The target is the HTH araC/xylS-type domain-containing protein from Methylocystis bryophila, possibly a single domain of it.

Target sequence: MARTTSSALPIRPTAVFVRGAYALIEANYQKELSITDISAALEIGPYHLMREFRRHIGIPMQALQSQFRVEFGKKLLRQGLPVAEVSLEAGFADQGHFTKRFREIVGAPAAAYQRNSQGVGA

Starting nanobody, numbered sequentially along the chain: EVQLVESGGGLVQAGGSLRLSCAASGSNFQVLLSRWYRQAPGKQRELVASINAIGIIKYVDSVKGRFTISRDNAENTLYLQMNSLKPEDTAVYYCWDFRLGRRFRDYWGQGTQVTVSS

Predicted starting complex, target first:
């Protein structure tokens, strides 16, 4: 019944910087925060960070950032903001990139999502 | 903008202690990485210690066990406790912050002199 984690290889250093990268993305997805910036801030090589992040989280850091931005975008669309304003507020450089990522993640165009969500909530 | 000001340097005998402070003023940008550097006359600036936003701390081998870096985010201040000082620790000590406003930017203090006499 007893478990001995101290006799096994420590996993905390890898888990710590992966959790750190996740937290940085979660807190700053609307800003200009690149993988290079994250790797510099954590003092980890960018390739090593990307590999361990995907291994532990299951998706690339850029994909996680896009997911946070799209989820925030869904909230703003439900509030009635125009798609162009939503894309910029969510942190996308342009509406085209937002629209493509939104459809890939949500499965529907942003404008259709907005119309449907407001019709359902009325 | 952010301005960093070091204090706590001075003249101390070998074996003594000093506590350096680096107070930040201006904008409240999130600190992602903080470092102490030092530069002795005629030498290149070298890293002494670092602490990042999630608390990972690193030291150069020559100061491990003698120096302790810490940060007080409420006071917006970085510290370096220096114990068991040696003449080779004599240098100008600089604080450095890596902060995120809209973009990453680093900030340097002007430095504080530490002189360790035998």
């Amino acid at each position: 019944m007893a478990r001995t984690t101290s006799s096994a290889l420590p996993i905390r250093p890898t888990a710590v910087f992966v959790r750190g990268a996740y937290a940085l993305i979660e807190a700053n997805y609307q800003k200009e925060l690149s993988i290079t910036d994250i790797s510099a801030a954590l003092e980890i090589g960018p390739y090593h960070l990307m590999r361990e992040f995907r291994r532990h989280i299951g998706i690339p850091m850029q994909a996680l950032q896009s997911q946070f931005r799209v989820e925030f975008g869904k909230k703003l669309l439900r509030q009635g903001l125009p798609v162009a304003e939503v894309s910029l507020e969510a942190g996308f450089a342009d509406q085209g990139h937002f629209t493509k990522r939104f459809r890939e993640i949500v499965g529907a165009p942003a404008a259709a999502y907005q119309r449907n969500s407001q019709g359902v909530g009325a | 903008e952010v301005q960093l000001v070091e204090s706590g340097g001075g003249l101390v005998q070998a074996g003594g202690s000093l506590r350096l402070s680096c107070a930040a003023s201006g904008s409240n940008f999130q600190v992602l990485l903080s470092r102490w550097y030092r530069q002795a006359p005629g030498k290149q600036r070298e890293l002494v210690a670092s602490i990042n936003a999630i608390g990972i701390i690193k030291y150069v081998d020559s100061v491990k066990g003698r120096f302790t870096i810490s940060r007080d985010n409420a006071e917006n201040t970085l510290y370096l406790q220096m114990n068991s000082l040696k003449p080779e620790d004599t240098a100008v000590y600089y604080c450095w912050d890596f902060r995120l406003g809209r973009r990453f930017r680093d900030y340097w203090g002007q430095g504080t002199q530490v002189t360790v006499s035998s």

Everything said here about structures and binding comes from computed predictions, not measurements.

## Step 1

I54K+F98R+F104Q was expected to reduce affinity sharply against the starting design, the initial reference. Binder I54 in CDR2 had rested on target V16, G20 and L42, while in CDR3, F98 had grazed target A41 and F104 had lain against target D37. The variant could not be placed reliably. A charge on the nonpolar patch may have hurt, but all three edits removed hydrophobic side chains.

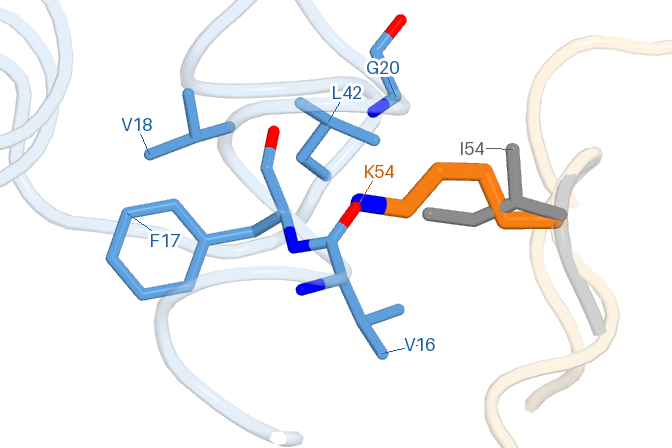
I54K laid onto the reference pose near target V16, F17, G20 and L42, with the old side chain gray, the new one orange and the target blue. These views use one predicted model apiece and draw its polar contacts as dashes; some don't hold up in repeat predictions, and the text doesn't count them.

## Step 2

L33N+I56V+L100T was computed to be strongly unfavorable. Binder L33 in CDR1 had leaned on target E43, binder I56 had brushed target V16, and binder L100 had covered target N28, K31 and L33. No dependable pose remained, perhaps because the smaller replacements fitted these surfaces poorly.

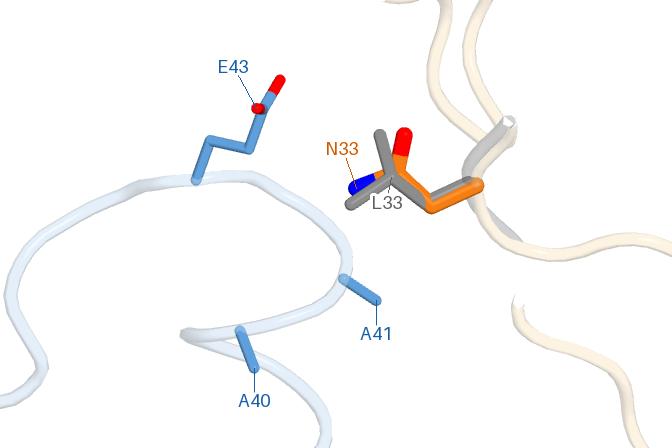
L33N superimposed on the reference pose beside target A40, A41 and E43.

## Step 3

R35N+K58H made the nanobody far less likely to bind, by the model. Binder R35 had formed a salt bridge with target E43, and binder K58 had lain along that glutamate and hydrogen-bonded to its backbone. Shorter, largely neutral residues plausibly served it less well, though the uncertain pose could not confirm this.

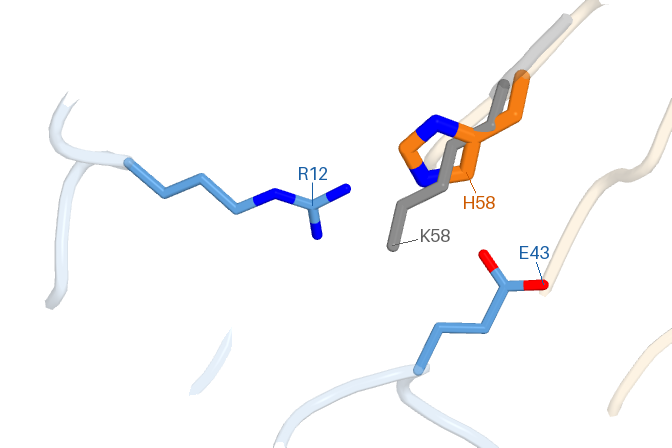
K58H with target R12 and E43.

## Step 4

For Q30K+G101D+R102L, a large drop in affinity was expected. The original binder residues had only skimmed the target: Q30 at L24 and N28, G101 at K31, and R102 at K31 and E32. Such light contacts did not explain why the pose became unreliable. Losing glycine's flexibility may have disturbed CDR3.

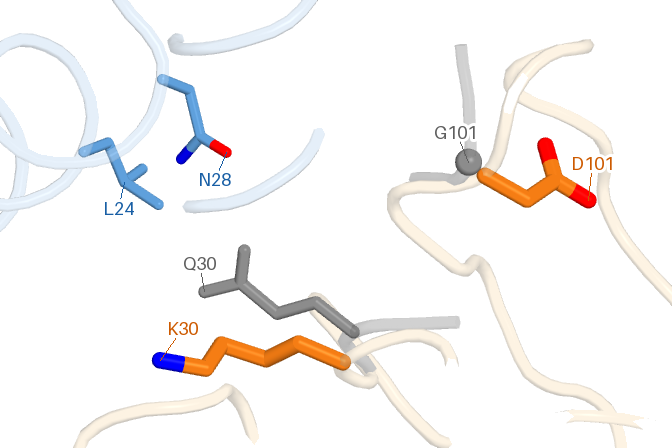
Q30K+G101D overlaid on the reference pose near target L24 and N28.

## Step 5

Q30L+S50T was computed to be very unfavorable and left the binding mode unresolved. Binder Q30 had been peripheral, whereas binder S50 had hydrogen-bonded to target E43. Threonine keeps the hydroxyl, but its extra methyl may have crowded that bond.

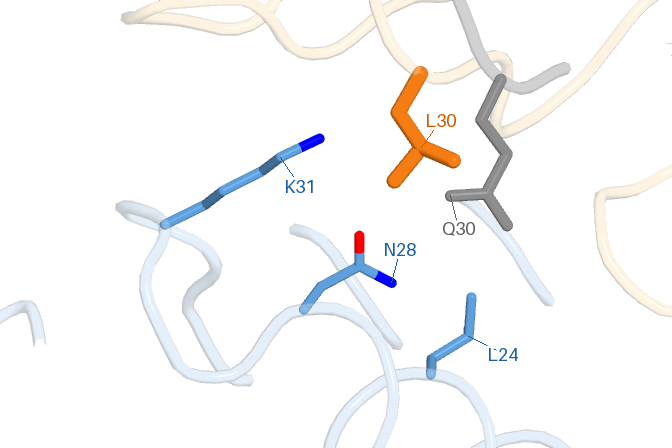
Q30L beside target L24, N28 and K31.

## Step 6

With S50E+R103I, binding was far less likely in the model, which found no trustworthy pose. The first edit replaced a hydrogen-bond donor to target E43 with a like charge. The second removed the binder arginine that had lain against target E32 and formed a salt bridge with it. Either could have harmed the electrostatic match.

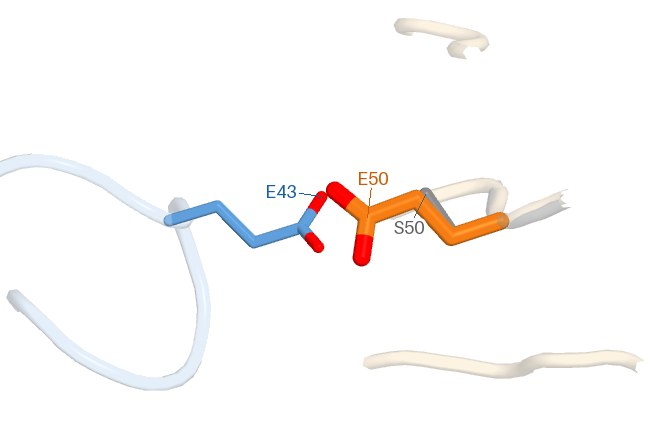
S50E placed on the reference pose next to target E43.

## Step 7

K58R+R105S was expected to reduce affinity, though less severely than the preceding steps. Binder R105 had made no lasting target contact, so suspicion fell on position 58, where arginine kept the charge but may have fitted target E43 less well than lysine. The pose was too uncertain to tell.

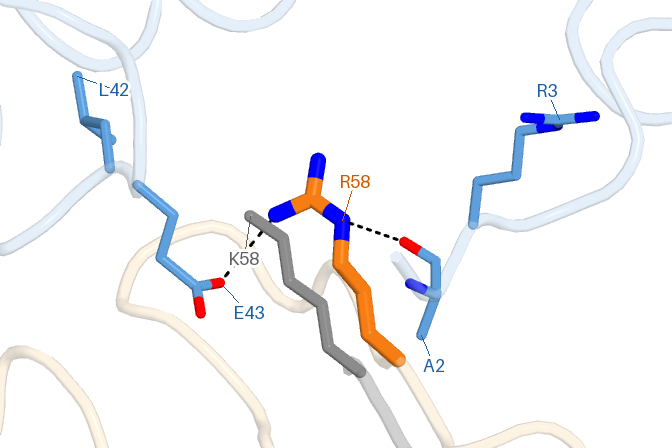
K58R with target A2, R3, L42 and E43.

## Step 8

The computation found L33V+S50T strongly unfavorable, with no settled placement on the target. Binder L33 and S50 had both met target E43, through packing and a hydrogen bond respectively. These conservative edits each introduced branching near the backbone, suggesting that shape mattered around this glutamate.

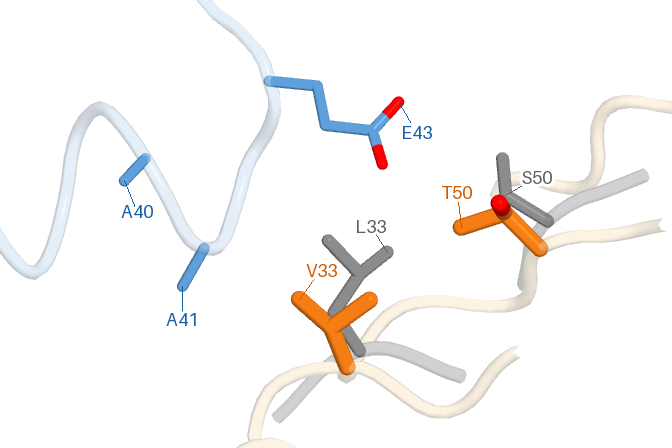
L33V+S50T near target A40, A41 and E43.

## Step 9

Q30Y+L32Q+R103H was expected to reduce affinity greatly. It put a bulky ring at the edge near target L24 and N28, made the binder's contact with target A41 polar, and removed the arginine paired with target E32. Without a credible pose, these effects could not be separated.

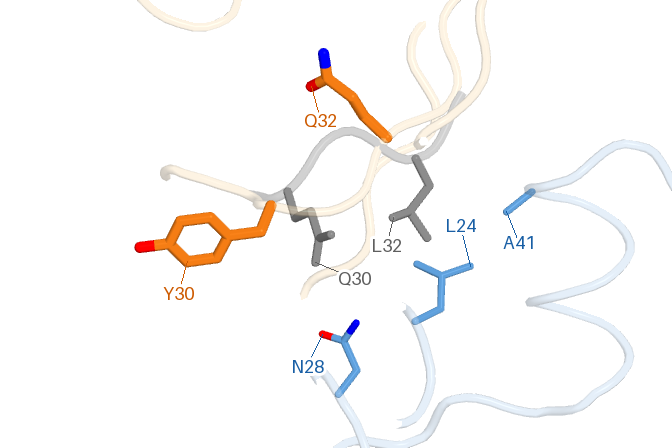
Q30Y+L32Q laid onto the reference pose near target L24, N28 and A41.

## Step 10

By the model, L32K+K58I was much less likely to bind and had no well-defined pose. Binder L32 had sat against target A41, whose methyl offers nothing to a charge. Isoleucine at binder position 58 could not reproduce lysine's side-chain hydrogen bond to the backbone of target E43.

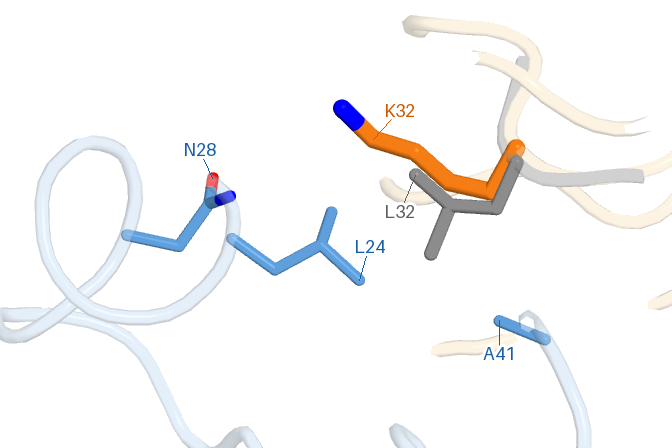
L32K superimposed on the reference pose near target L24, N28 and A41.

## Step 11

L33I+N52R was computed to be highly unfavorable. Binder L33 had pressed against target E43, and binder N52 had lightly touched target A41 and L42. The variant did not dock convincingly, possibly because the branched isoleucine or the long arginine crowded this area. The starting design remained the reference.

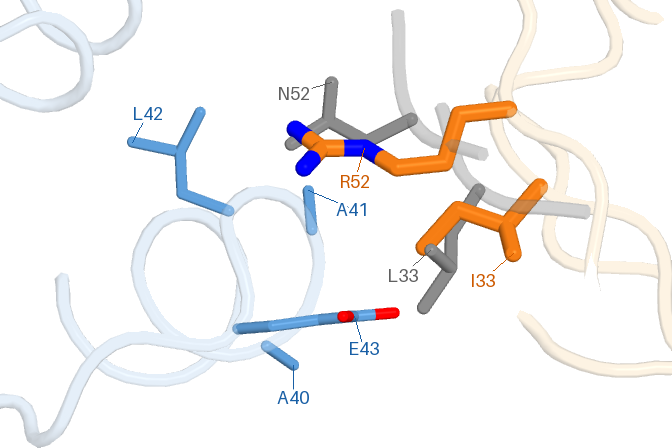
L33I+N52R beside target A40, A41, L42 and E43.

## Step 12

L32A+F104R was expected to enhance affinity and became the reference. Binder A32 kept the contact with target A41, while binder R104 still lay against target D37 and added a salt bridge to it.

Elsewhere, binder N52 gained packing and a hydrogen bond with target E43, and binder A53 formed a backbone-to-backbone hydrogen bond with target A41. Binder L100 lost its packing against target N28 and K31. The smaller residue at position 32 may have let CDR2 settle closer, but neither edit was tested alone.

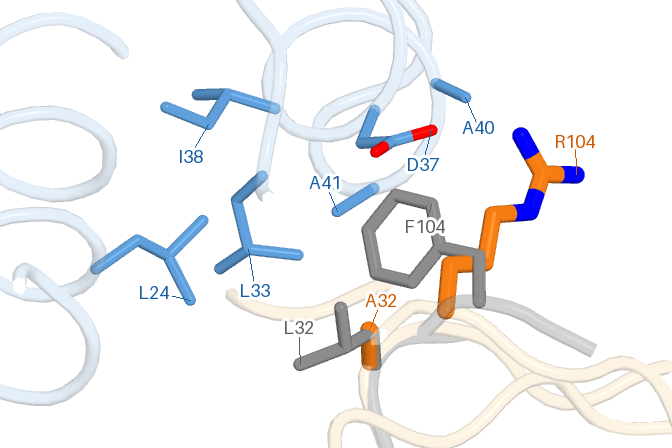
L32A+F104R with target L24, L33, D37, I38, A40 and A41.

## Step 13

R104F+D106S was computed to be favorable and was carried forward as the reference. The restored binder F104 kept contact with target D37 but gave up the salt bridge, which was therefore probably dispensable. Binder position 106 had no steady target contact before or after.

Binder F98 now leaned on target D37, and binder L100 regained its packing against target N28 and K31 while losing a backbone hydrogen bond to K31. CDR3 may have seated better, through either edit or both.

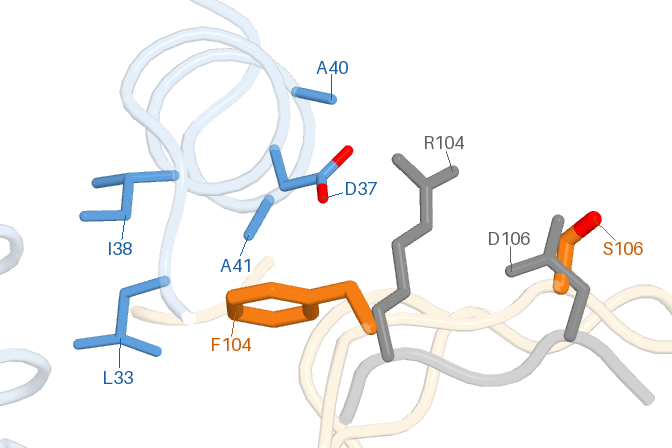
R104F+D106S with target L33, D37, I38, A40 and A41.

## Step 14

Q30E+N52V left the design far less likely to bind, by the model, and its pose was in doubt. Binder Q30 had only brushed target L24 and N28. Binder N52, however, had lain against target E43 and hydrogen-bonded to both it and the backbone of target L42. Valine's side chain cannot make those bonds, making N52V the likelier cause.

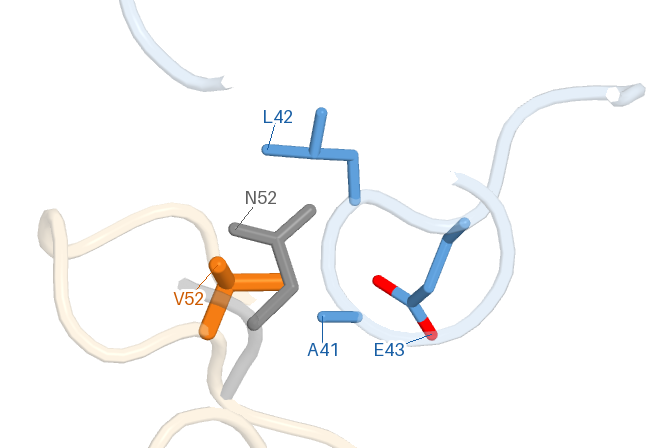
N52V overlaid on the reference pose near target A41, L42 and E43.

## Step 15

A steep loss of affinity was expected from F29S+F98W, and no reliable complex emerged. Binder F98 had nestled against target D37, A40 and A41, where tryptophan may have been too large. Binder F29 had no sustained target contact, but could have supported the shape of CDR1.

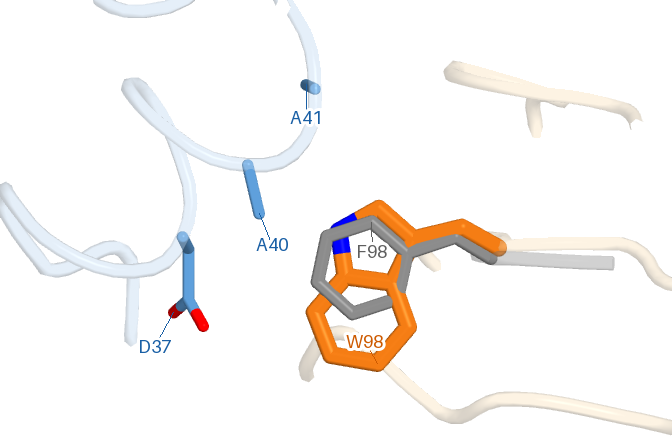
F98W beside target D37, A40 and A41.

## Step 16

Q30L+A32V+A53L was expected to enhance affinity and became the reference. Binder V32 firmed up a contact with target A41 that had grown faint with alanine. Binder L53 reached target L24 and L42, replacing alanine's packing and backbone hydrogen bond at target A41. Binder L30, like the glutamine, only grazed target L24 and N28.

Binder F104 gained contacts with target L24 and I38, and binder G101 made a backbone hydrogen bond to target K31. Binder R35 lost its salt bridge with target E43, and binder F98 lost contact with target A40. Fuller hydrophobic coverage plausibly outweighed these losses, though no edit was isolated. The tolerance of Q30L here also pointed to S50T as the problem in step 5.

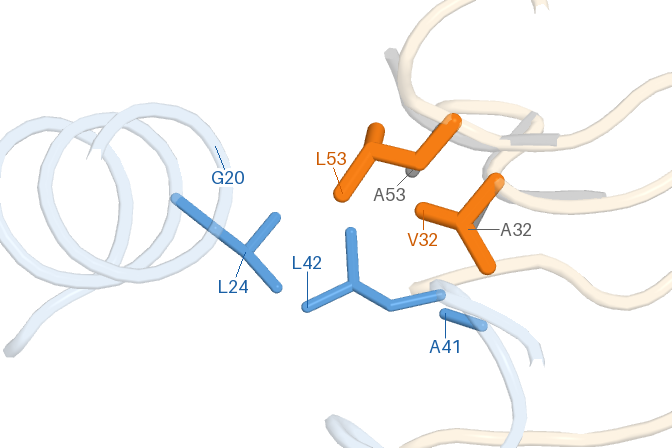
A32V+A53L with target G20, L24, A41 and L42.

## What the predictions favor

The best design came from step 16 and differed from the start by Q30L+L32V+A53L+D106S. It had a confidently modelled interface and was computed to be far more favorable than the start.

Final sequence: EVQLVESGGGLVQAGGSLRLSCAASGSNFLVVLSRWYRQAPGKQRELVASINLIGIIKYVDSVKGRFTISRDNAENTLYLQMNSLKPEDTAVYYCWDFRLGRRFRSYWGQGTQVTVSS

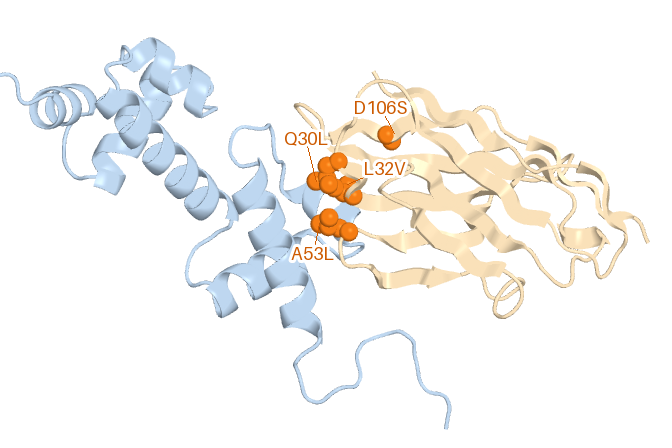
The final complex, with the target pale blue, the binder pale orange and the side chains that differ from the start as orange spheres.

The predictions favored hydrophobic cover on the target's helices. That meant a small nonpolar residue at binder position 32 against target A41, binder L53 and I54 over target V16, F17, L24 and L42, and binder F98 against target D37 and A41. Binder F104 spanned target L24, L33, D37 and I38, although arginine was also tolerated at that position.

The target's loop glutamates called for precisely fitted partners. Target E43 took hydrogen bonds from binder S50 and N52 and was flanked by binder L33 and K58, while the salt bridge from binder R35 appeared expendable. Target E32 paired with the positive charge of binder R103. Nearby, binder L100 covered target N28, K31 and L33, and the backbone of binder G101 and R102 bonded to target K31 and E32.

The predictions argued against polar or charged residues at binder positions 32 and 54, replacing binder F98 or R103, and even conservative edits at binder positions 33, 50, 52 and 58. Because every step combined edits, these cautions remained inferences, best supported where a position recurred in several unfavorable variants.